# Minibinder variants against a DUF4367 domain protein

The target is a DUF4367 domain-containing protein from Cyanobacteriota, and the sequence shown may be just one domain of it.

Target sequence: MAGNQLLKLGLIGLGMGNIVAGMPALAAPAPVFEPMIDELATSKFEIRLPTSIPADVELYPFSRPIHPGIHILTVGTTPECSGERCLAFNIVTIPEPNTWPTPEENRLTPLTPIVLGNGIQGYTAEARGFASVEWMQDGTLYILNYSTELLSFEDAIAMATSMAIEPPVSESQ

The site is built mainly from strands and bordered by loops and a short helical stretch. A helical minibinder of 66 residues lies across it.

Starting binder: MATLEEVKERIRRLFEEYPGDIDAPFSVGQTGSRVIRAMLGRPPTKEEFEEIYRLYKEARERRERR

A model of the two together, with the target as the first chain:
Amino acid sequence: MAGNQLLKLGLIGLGMGNIVAGMPALAAPAPVFEPMIDELATSKFEIRLPTSIPADVELYPFSRPIHPGIHILTVGTTPECSGERCLAFNIVTIPEPNTWPTPEENRLTPLTPIVLGNGIQGYTAEARGFASVEWMQDGTLYILNYSTELLSFEDAIAMATSMAIEPPVSESQ
Amino acid sequence: MATLEEVKERIRRLFEEYPGDIDAPFSVGQTGSRVIRAMLGRPPTKEEFEEIYRLYKEARERRERR
């Protein structure tokens, strides 16, 4: 590779490369996802992954087909997490027309508007022990549901923002 | 588009084949309604959502947690 691609800052800064406008997608998905990257990259869903997970426990991701129109990536605190007791977070990916949010279909908790760190409009909701961050991007609805015992709202926003900023895993193909 | 009964049957089968994965969206953030909508092709009514949610709770109890 040519190696040096710094620039935009004048003559000597020219060798520094294009820090602001030309930044490539350099942040890799969090390491826990490495064993499944190839599988996710070949998915027909536009899977997005956080670049870090600020939880202080060992995590175990699972992904299985449940329906042709929905992908769910579940991350548990035990190797075989089968319920909310061991759920750290999940990522729901739904290709969706732009008819969201619809308060009438999901009235158990109010949706609160938020803005992700990259400026994308999203919504948050909270239930007992869990919360969600939802946003739509390029015709896909993304929902990050997380345990509030393990992750703070700030952690979830940072995770969601990194998912929105980095390209989908499938784009490395 | 599936009917309500087709969606209920599909959810029941998913609980048997992939219990952990379907459990997550119904357990947190009430995202189960979005899963149901994706399967139905339209928003569920409150009654429809509650009936399907009851199926989830029954399946979860069957898997036990002791």

The target's strands present hydrophobic side chains, including I66, I70, I72, F130 and I143, interspersed with polar ones such as R64, T74, N90 and E134. Its acidic residues E84 and E105 sit in a loop and a helix, respectively.

All structures and effects described here come from a structural model, so they are plausible predictions that no experiment has checked. Each round alters the current lead, the best design so far, and is compared with it.

## The binder's loops and the rim around target E105

Round 1 makes the substitution R66→Y at the binder's C-terminus, where the arginine has no lasting contact with the target. Predicted affinity is about the same, and the starting design stays the current lead. The tyrosine finds no partner either, which probably explains why trading a charge for a ring matters so little.

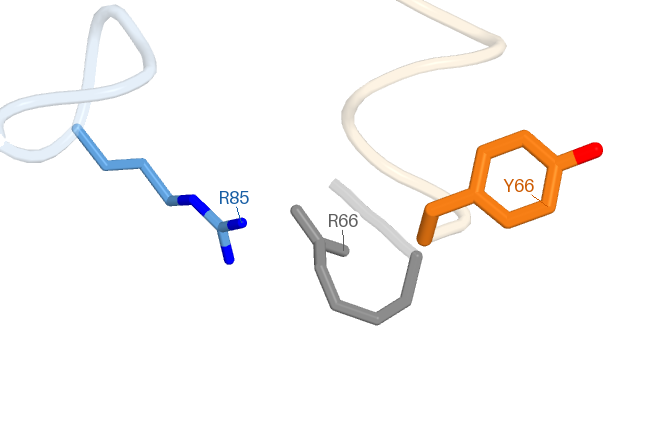
R66→Y near target R85, with the old side chain in gray, the new one in orange and the target in blue. Throughout, dashed lines are the polar contacts of just the one model drawn; the discussion ignores those that don't recur across predictions.

Round 2 tries P43→H at a loop proline that does not engage the target. The variant scores level with the current lead and is set aside. The histidine rests against target T102 and E104, but touching this polar rim appears to add little.

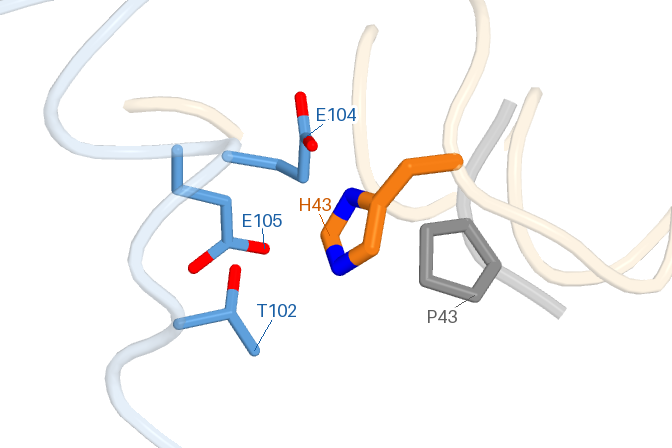
P43→H, with target T102, E104 and E105.

Round 3 combines Y18→L, G29→S and R65→D. Binder Y18, in a loop, lies against target R64, while G29 in helix 3 and R65 in helix 4 have no regular partners. Predicted affinity holds steady, and none of the three is kept. The leucine still meets target R64, the serine grazes target T109, and the aspartate stays free. Leucine may substitute for the tyrosine's packing, though opposing effects could be hidden in the combination.

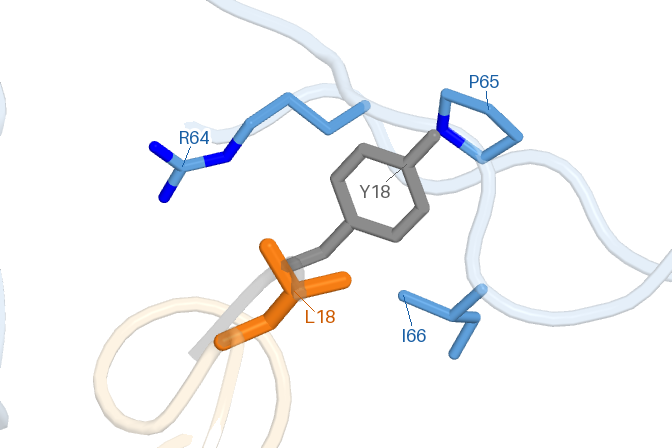
Y18→L, with target R64, P65 and I66.

Round 4 places S33→H in helix 3, where the serine only brushes target E105 and N106. By the model, the variant is about as likely to bind as the current lead, which stays. The histidine leans on target E105 and L108, binder Q30 and R34 also meet E105, and R34 reaches target W100. These extra contacts bring no evident benefit.

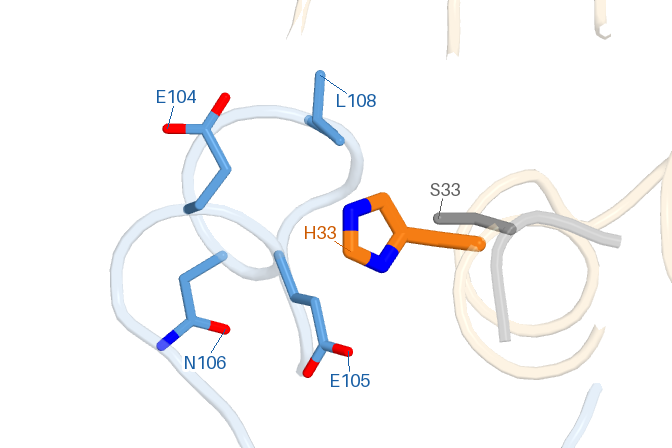
S33→H, with target E104, E105, N106 and L108.

Round 5 tests P44→K, at another loop proline without a stable target contact. Predicted affinity falls, and the substitution is dropped. The model cannot place this variant on the target reliably, so no contacts are available to explain the loss.

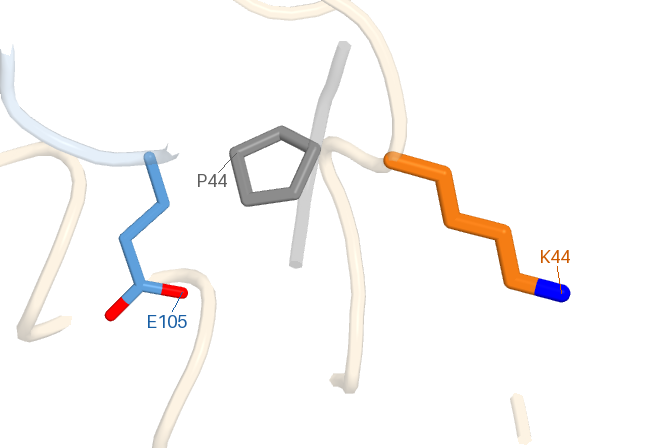
P44→K near target E105, with the variant laid onto the earlier design's pose.

Round 6 replaces the same unengaged proline with an acid, P44→E. Predicted affinity is essentially unchanged, so the proline stays. The glutamate skims target N106, while binder V28 gains contact with target A125 and A131, and binder M39 with target I70. Since glutamate is tolerated, losing the proline's rigidity is unlikely to account for the lysine result by itself.

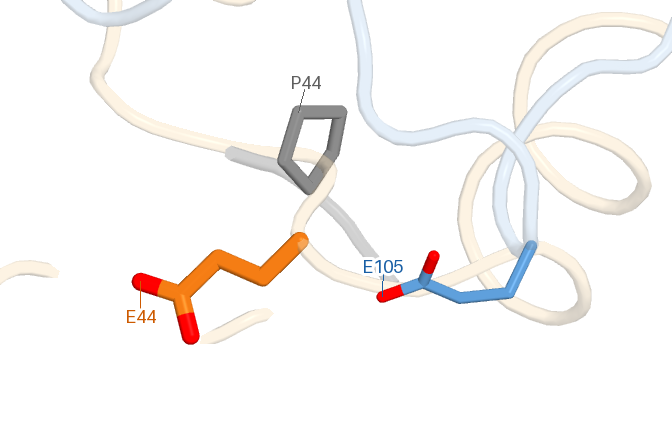
P44→E, with target E105.

## Target H67, the E84 loop and the patch around E134

Round 7 brings together A2→L, R10→K and G20→A. Binder A2, near the N-terminus, has no steady partner, R10 in helix 1 hydrogen-bonds to target H67, and G20 in helix 2 lightly touches target T74 and S82. Predicted affinity rises, and the variant becomes the current lead with all three substitutions.

L2 and K10 both lie against target H67, and the lysine hydrogen-bonds to that histidine and to the backbone of target I66. A20 nestles against target C81, S82 and G83. Alanine also favors a helix more than glycine does, so both sites could contribute, and no single substitution can be given the credit.

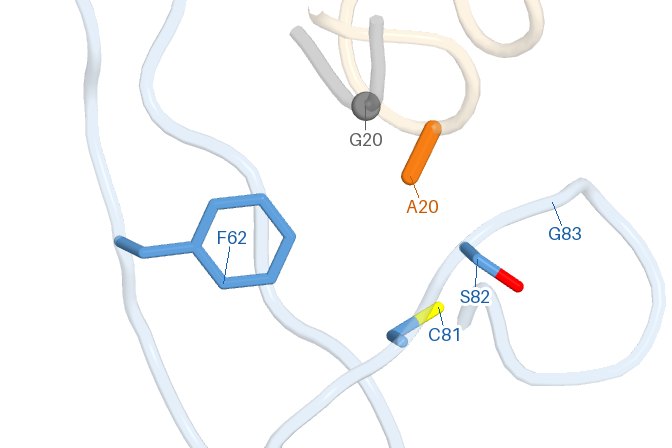
G20→A, with target F62, C81, S82 and G83.

Round 8 makes Q30→S in helix 3, where the glutamine rests on target T109 and L111. The variant scores about even with the current lead and is not adopted. The serine makes only glancing contact with those two residues and with target A125 and E134, suggesting that the glutamine's packing is worth little in this pose.

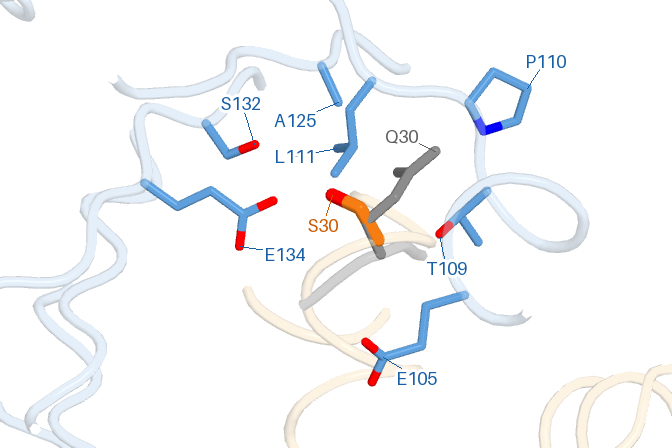
Q30→S, with target residues including T109, L111, A125 and E134.

Round 9 introduces R63→P late in helix 4, where the arginine just reaches target S82. The variant is less likely to bind, by the model, and is discarded. The proline has no lasting target contact, and binder K10 loses its hydrogen bond to target H67. Proline lacks the backbone amide hydrogen that a helix uses, so it may distort this end of the binder. An unfavorable approach of binder E64 to target E84 also disappears, apparently without making up the loss.

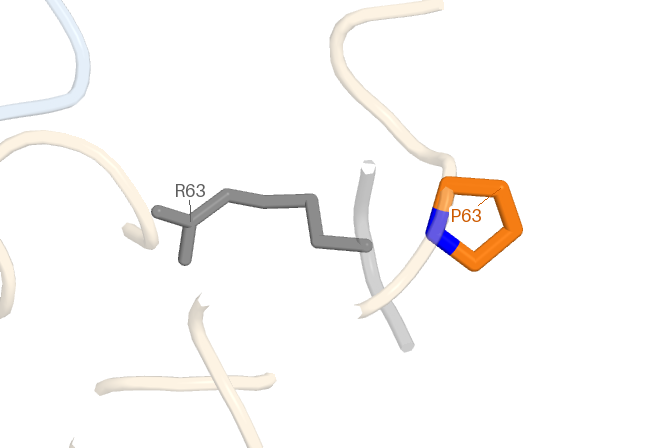
R63→P, with the old binder laid onto the new pose and no target residue near enough to draw.

Round 10 removes a hydroxyl from helix 4 with Y56→F, at a tyrosine that makes no regular contact with the target. Predicted affinity increases, and this variant takes over as the current lead.

The phenylalanine does not engage the target either, but the binder shifts. Binder D21 gains contact with target T74 and a hydrogen bond to target N90, and binder Y18 reaches target P65. Meanwhile L2 leaves target H67, and K10 loses its hydrogen bonds to target I66 and H67. The effect is probably indirect, perhaps arising from how the more hydrophobic ring fits among the binder's own helices.

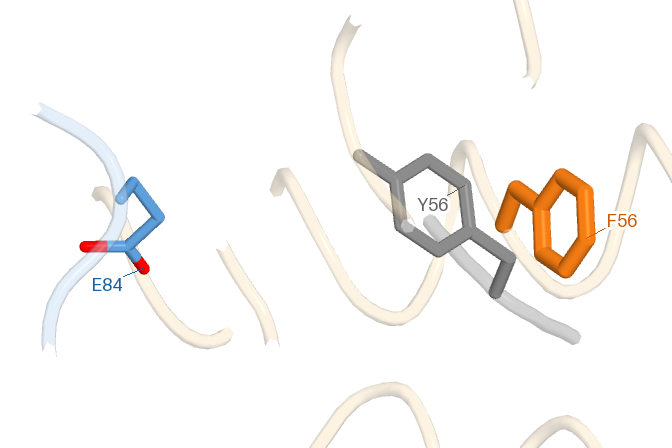
Y56→F, with target E84.

Round 11 applies Q30→S to this shifted design. Here the glutamine lies against target E105 and E134, hydrogen-bonding to E134 through both side chain and backbone. The variant scores above the current lead and replaces it.

Serine preserves those bonds and the E105 contact, and adds a hydrogen bond to target W100. Binder R34 also settles against W100, although binder A38 leaves target I70. A shorter polar side chain may fit this spot more comfortably. Set beside round 8, the result shows that a substitution's value can depend on the surrounding sequence and pose.

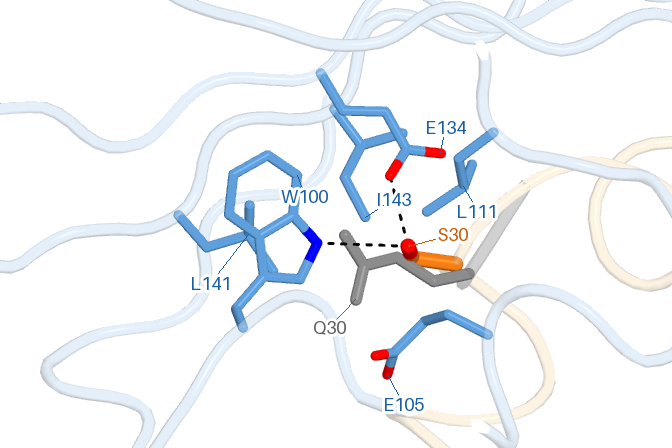
Q30→S, with target residues including W100, E105 and E134.

## Around binder helix 2, from target R64 to F130

Round 12 tries P19→S at the start of helix 2, where the proline sits against target G83 and E84. Predicted affinity decreases, so the proline is retained. The serine hydrogen-bonds to the backbone of target S82, but the backbone hydrogen bond between binder A20 and target G83 breaks, and binder Y18 loses target P65 and I66. Proline often suits the first turn of a helix, and here it may hold its neighbors in position.

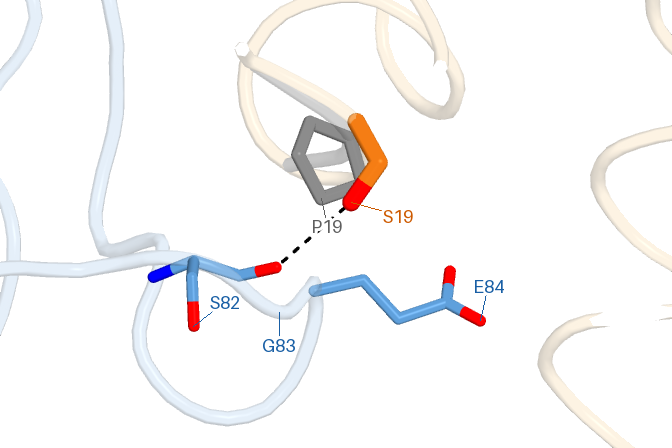
P19→S, with target S82, G83 and E84.

Round 13 makes V28→W in the loop after helix 2, where the valine contacts target A125, E126, F130 and A131. The variant scores below the current lead and is not kept. The tryptophan lies instead on target L108, A127 and R128, and the binder moves. Hydrogen bonds form to target T102 and N106, but binder A20 loses its bond to target G83, and binder S30 loses its bond to target W100 and its backbone bond to target E134. The indole is probably too large for the valine's niche.

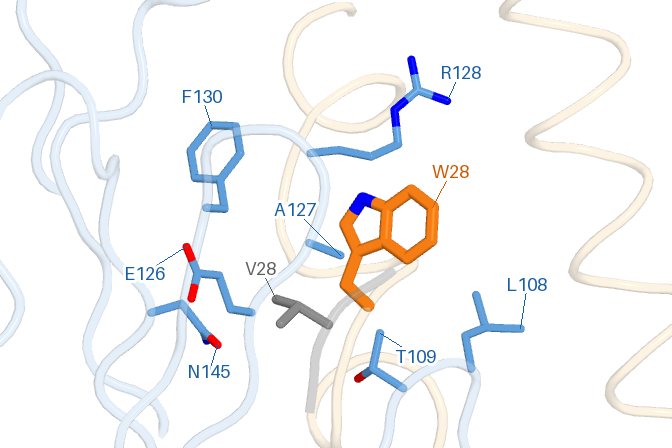
V28→W, with target residues including L108, A127, R128 and F130.

Round 14 tests Y18→E at the loop tyrosine, which now spans target R64, P65 and I66. Predicted affinity falls sharply, and the tyrosine stays. The glutamate forms a salt bridge with target R64 but gives up the ring's packing. Nearby, binder P19 and A20 lose target E84, and the backbone bond of A20 moves from target G83 to S82. An exposed charge pair seems a poor replacement for nonpolar surface, a reading consistent with the leucine tolerated in the round 3 combination.

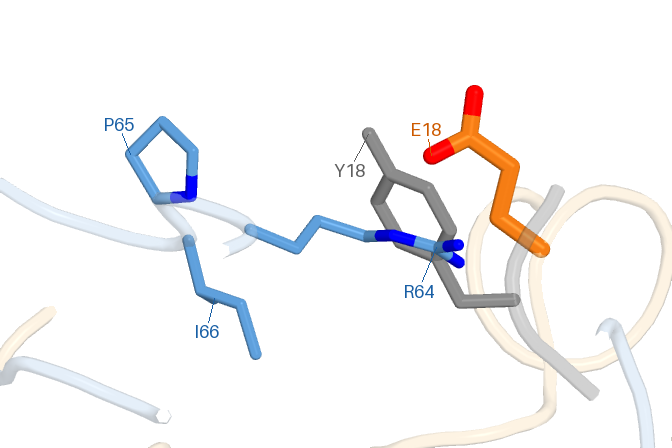
Y18→E, with target R64, P65 and I66.

Round 15 puts D21→H into helix 2. The aspartate forms a salt bridge with target R64 and hydrogen bonds with target T74 and N90. By the model, binding becomes less likely, and the current lead stands. Histidine keeps the T74 bond and presses against target R64, I66 and I72, but the salt bridge and the N90 bond are gone, as is the bond from binder A20 to target G83. A compact carboxylate appears better able to satisfy this polar cluster.

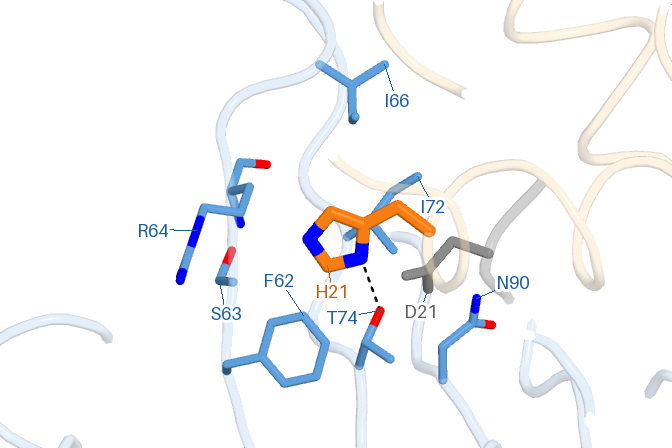
D21→H, with target residues including R64, I66, I72, T74 and N90.

Round 16 makes P25→I further along helix 2, where the proline touches target L87, F130 and N145. Predicted affinity rises, giving a new current lead. The isoleucine itself only grazes target I72 and N90. Elsewhere, binder D23, A38 and R60 gain contact with target F130, I70 and R128, respectively, while binder S30 loses its bond to target W100. The isoleucine's own contacts hardly explain the gain, but removing a proline from within the helix may let it sit better.

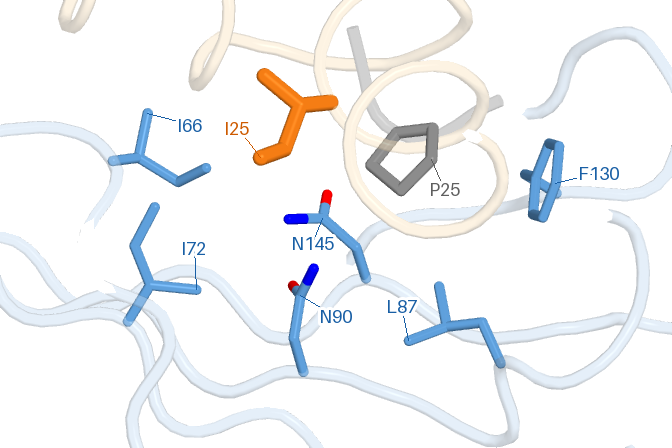
P25→I, with target residues including I72, L87, N90, F130 and N145.

Round 17 exchanges one basic residue for another in helix 4, R60→K. The arginine lies against target R128, bringing like charges together. The variant scores above the current lead and succeeds it. The lysine has no persistent target contact, so relief of repulsion is a likely reason. Binder I25 now beds down on target I72 and V92, and binder A38 reaches target I94, although some contacts lapse, including the side-chain hydrogen bond from binder S30 to target E134.

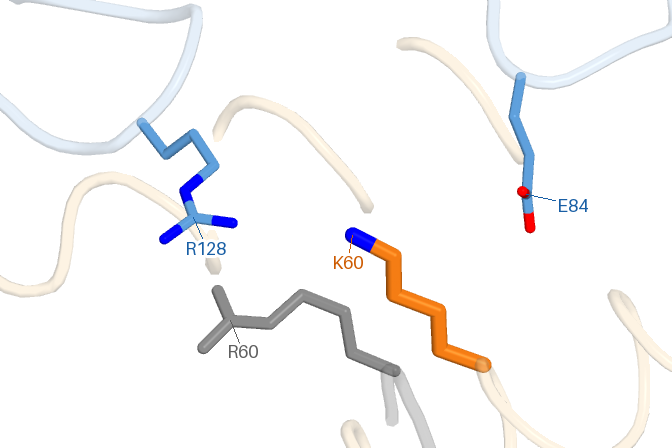
R60→K, with target E84 and R128.

Round 18 tries S27→L at the end of helix 2, where the serine brushes target A127 and F130. Predicted affinity decreases, and the serine is retained. The leucine contacts target E84 and F130, binder K60 gains a salt bridge to E84, and binder K10 leans on target H67. These additions do not explain the decline, though a greasy side chain beside a carboxylate may carry a cost.

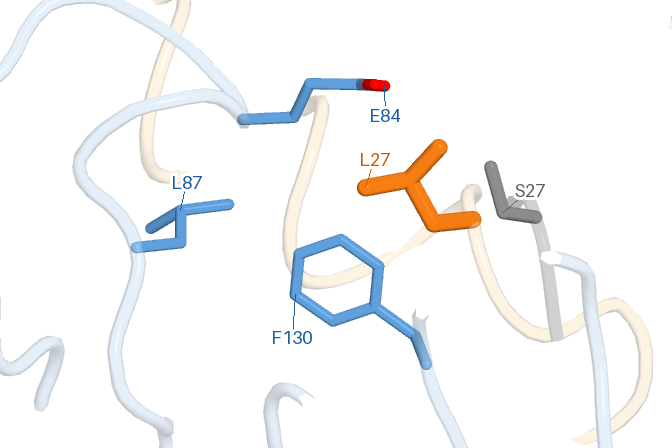
S27→L, with target E84, L87 and F130.

## The interface as a whole

The best design overall comes from round 17 and carries A2→L, R10→K, G20→A, P25→I, Q30→S, Y56→F and R60→K. Its predicted affinity is far above that of the starting binder, and the model is confident of its interface.

Final binder: MLTLEEVKEKIRRLFEEYPADIDAIFSVGSTGSRVIRAMLGRPPTKEEFEEIYRLFKEAKERRERR

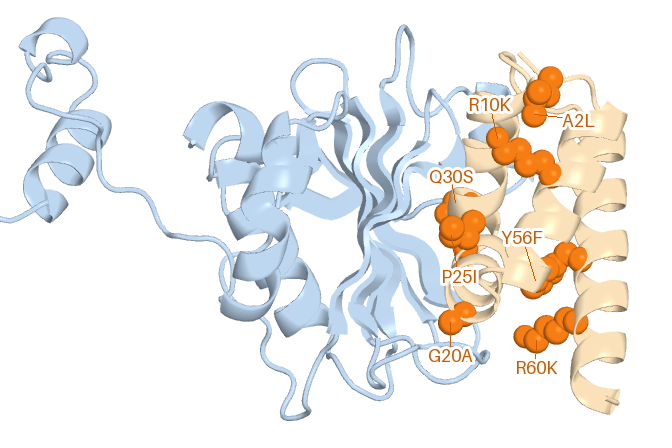
The final complex, with the target in pale blue, the binder in pale orange and the side chains that differ from the start as orange spheres.

The predictions favor a binder anchored by helix 2 and its flanking loops. Position 18 suits a large side chain, such as tyrosine, with nonpolar surface to lay on target R64 and I66. Proline at 19 and a small residue at 20 fit the target loop around G83, while aspartate at 21 pairs with target R64, T74 and N90. Moderately sized hydrophobic residues suit position 25, against target I72 and V92, and position 28, against target F130 and A131.

Helix 3 supplies much of the remaining interface, with serine favored at 30 once F56 is present. Binder R34 and R37 form salt bridges with the acidic patch of target E96, E105 and E134, binder T31 hydrogen-bonds to target N145, and binder V35, A38 and M39 cover target I70. Toward the binder's N-terminus, L2, K10 and L14 engage target I66 and H67. Apart from position 30, these roles rest on modelled contacts and have not been isolated by substitution.

In helix 4, the predictions prefer phenylalanine to tyrosine at 56, and lysine at 60 to an arginine pressed against target R128. They disfavor glutamate at 18 most strongly, and also serine at 19, histidine at 21, leucine at 27, tryptophan at 28, lysine at 44 and proline at 63. Extra contacts at the polar rim earn little in the model, which favors preserving the fit around helix 2.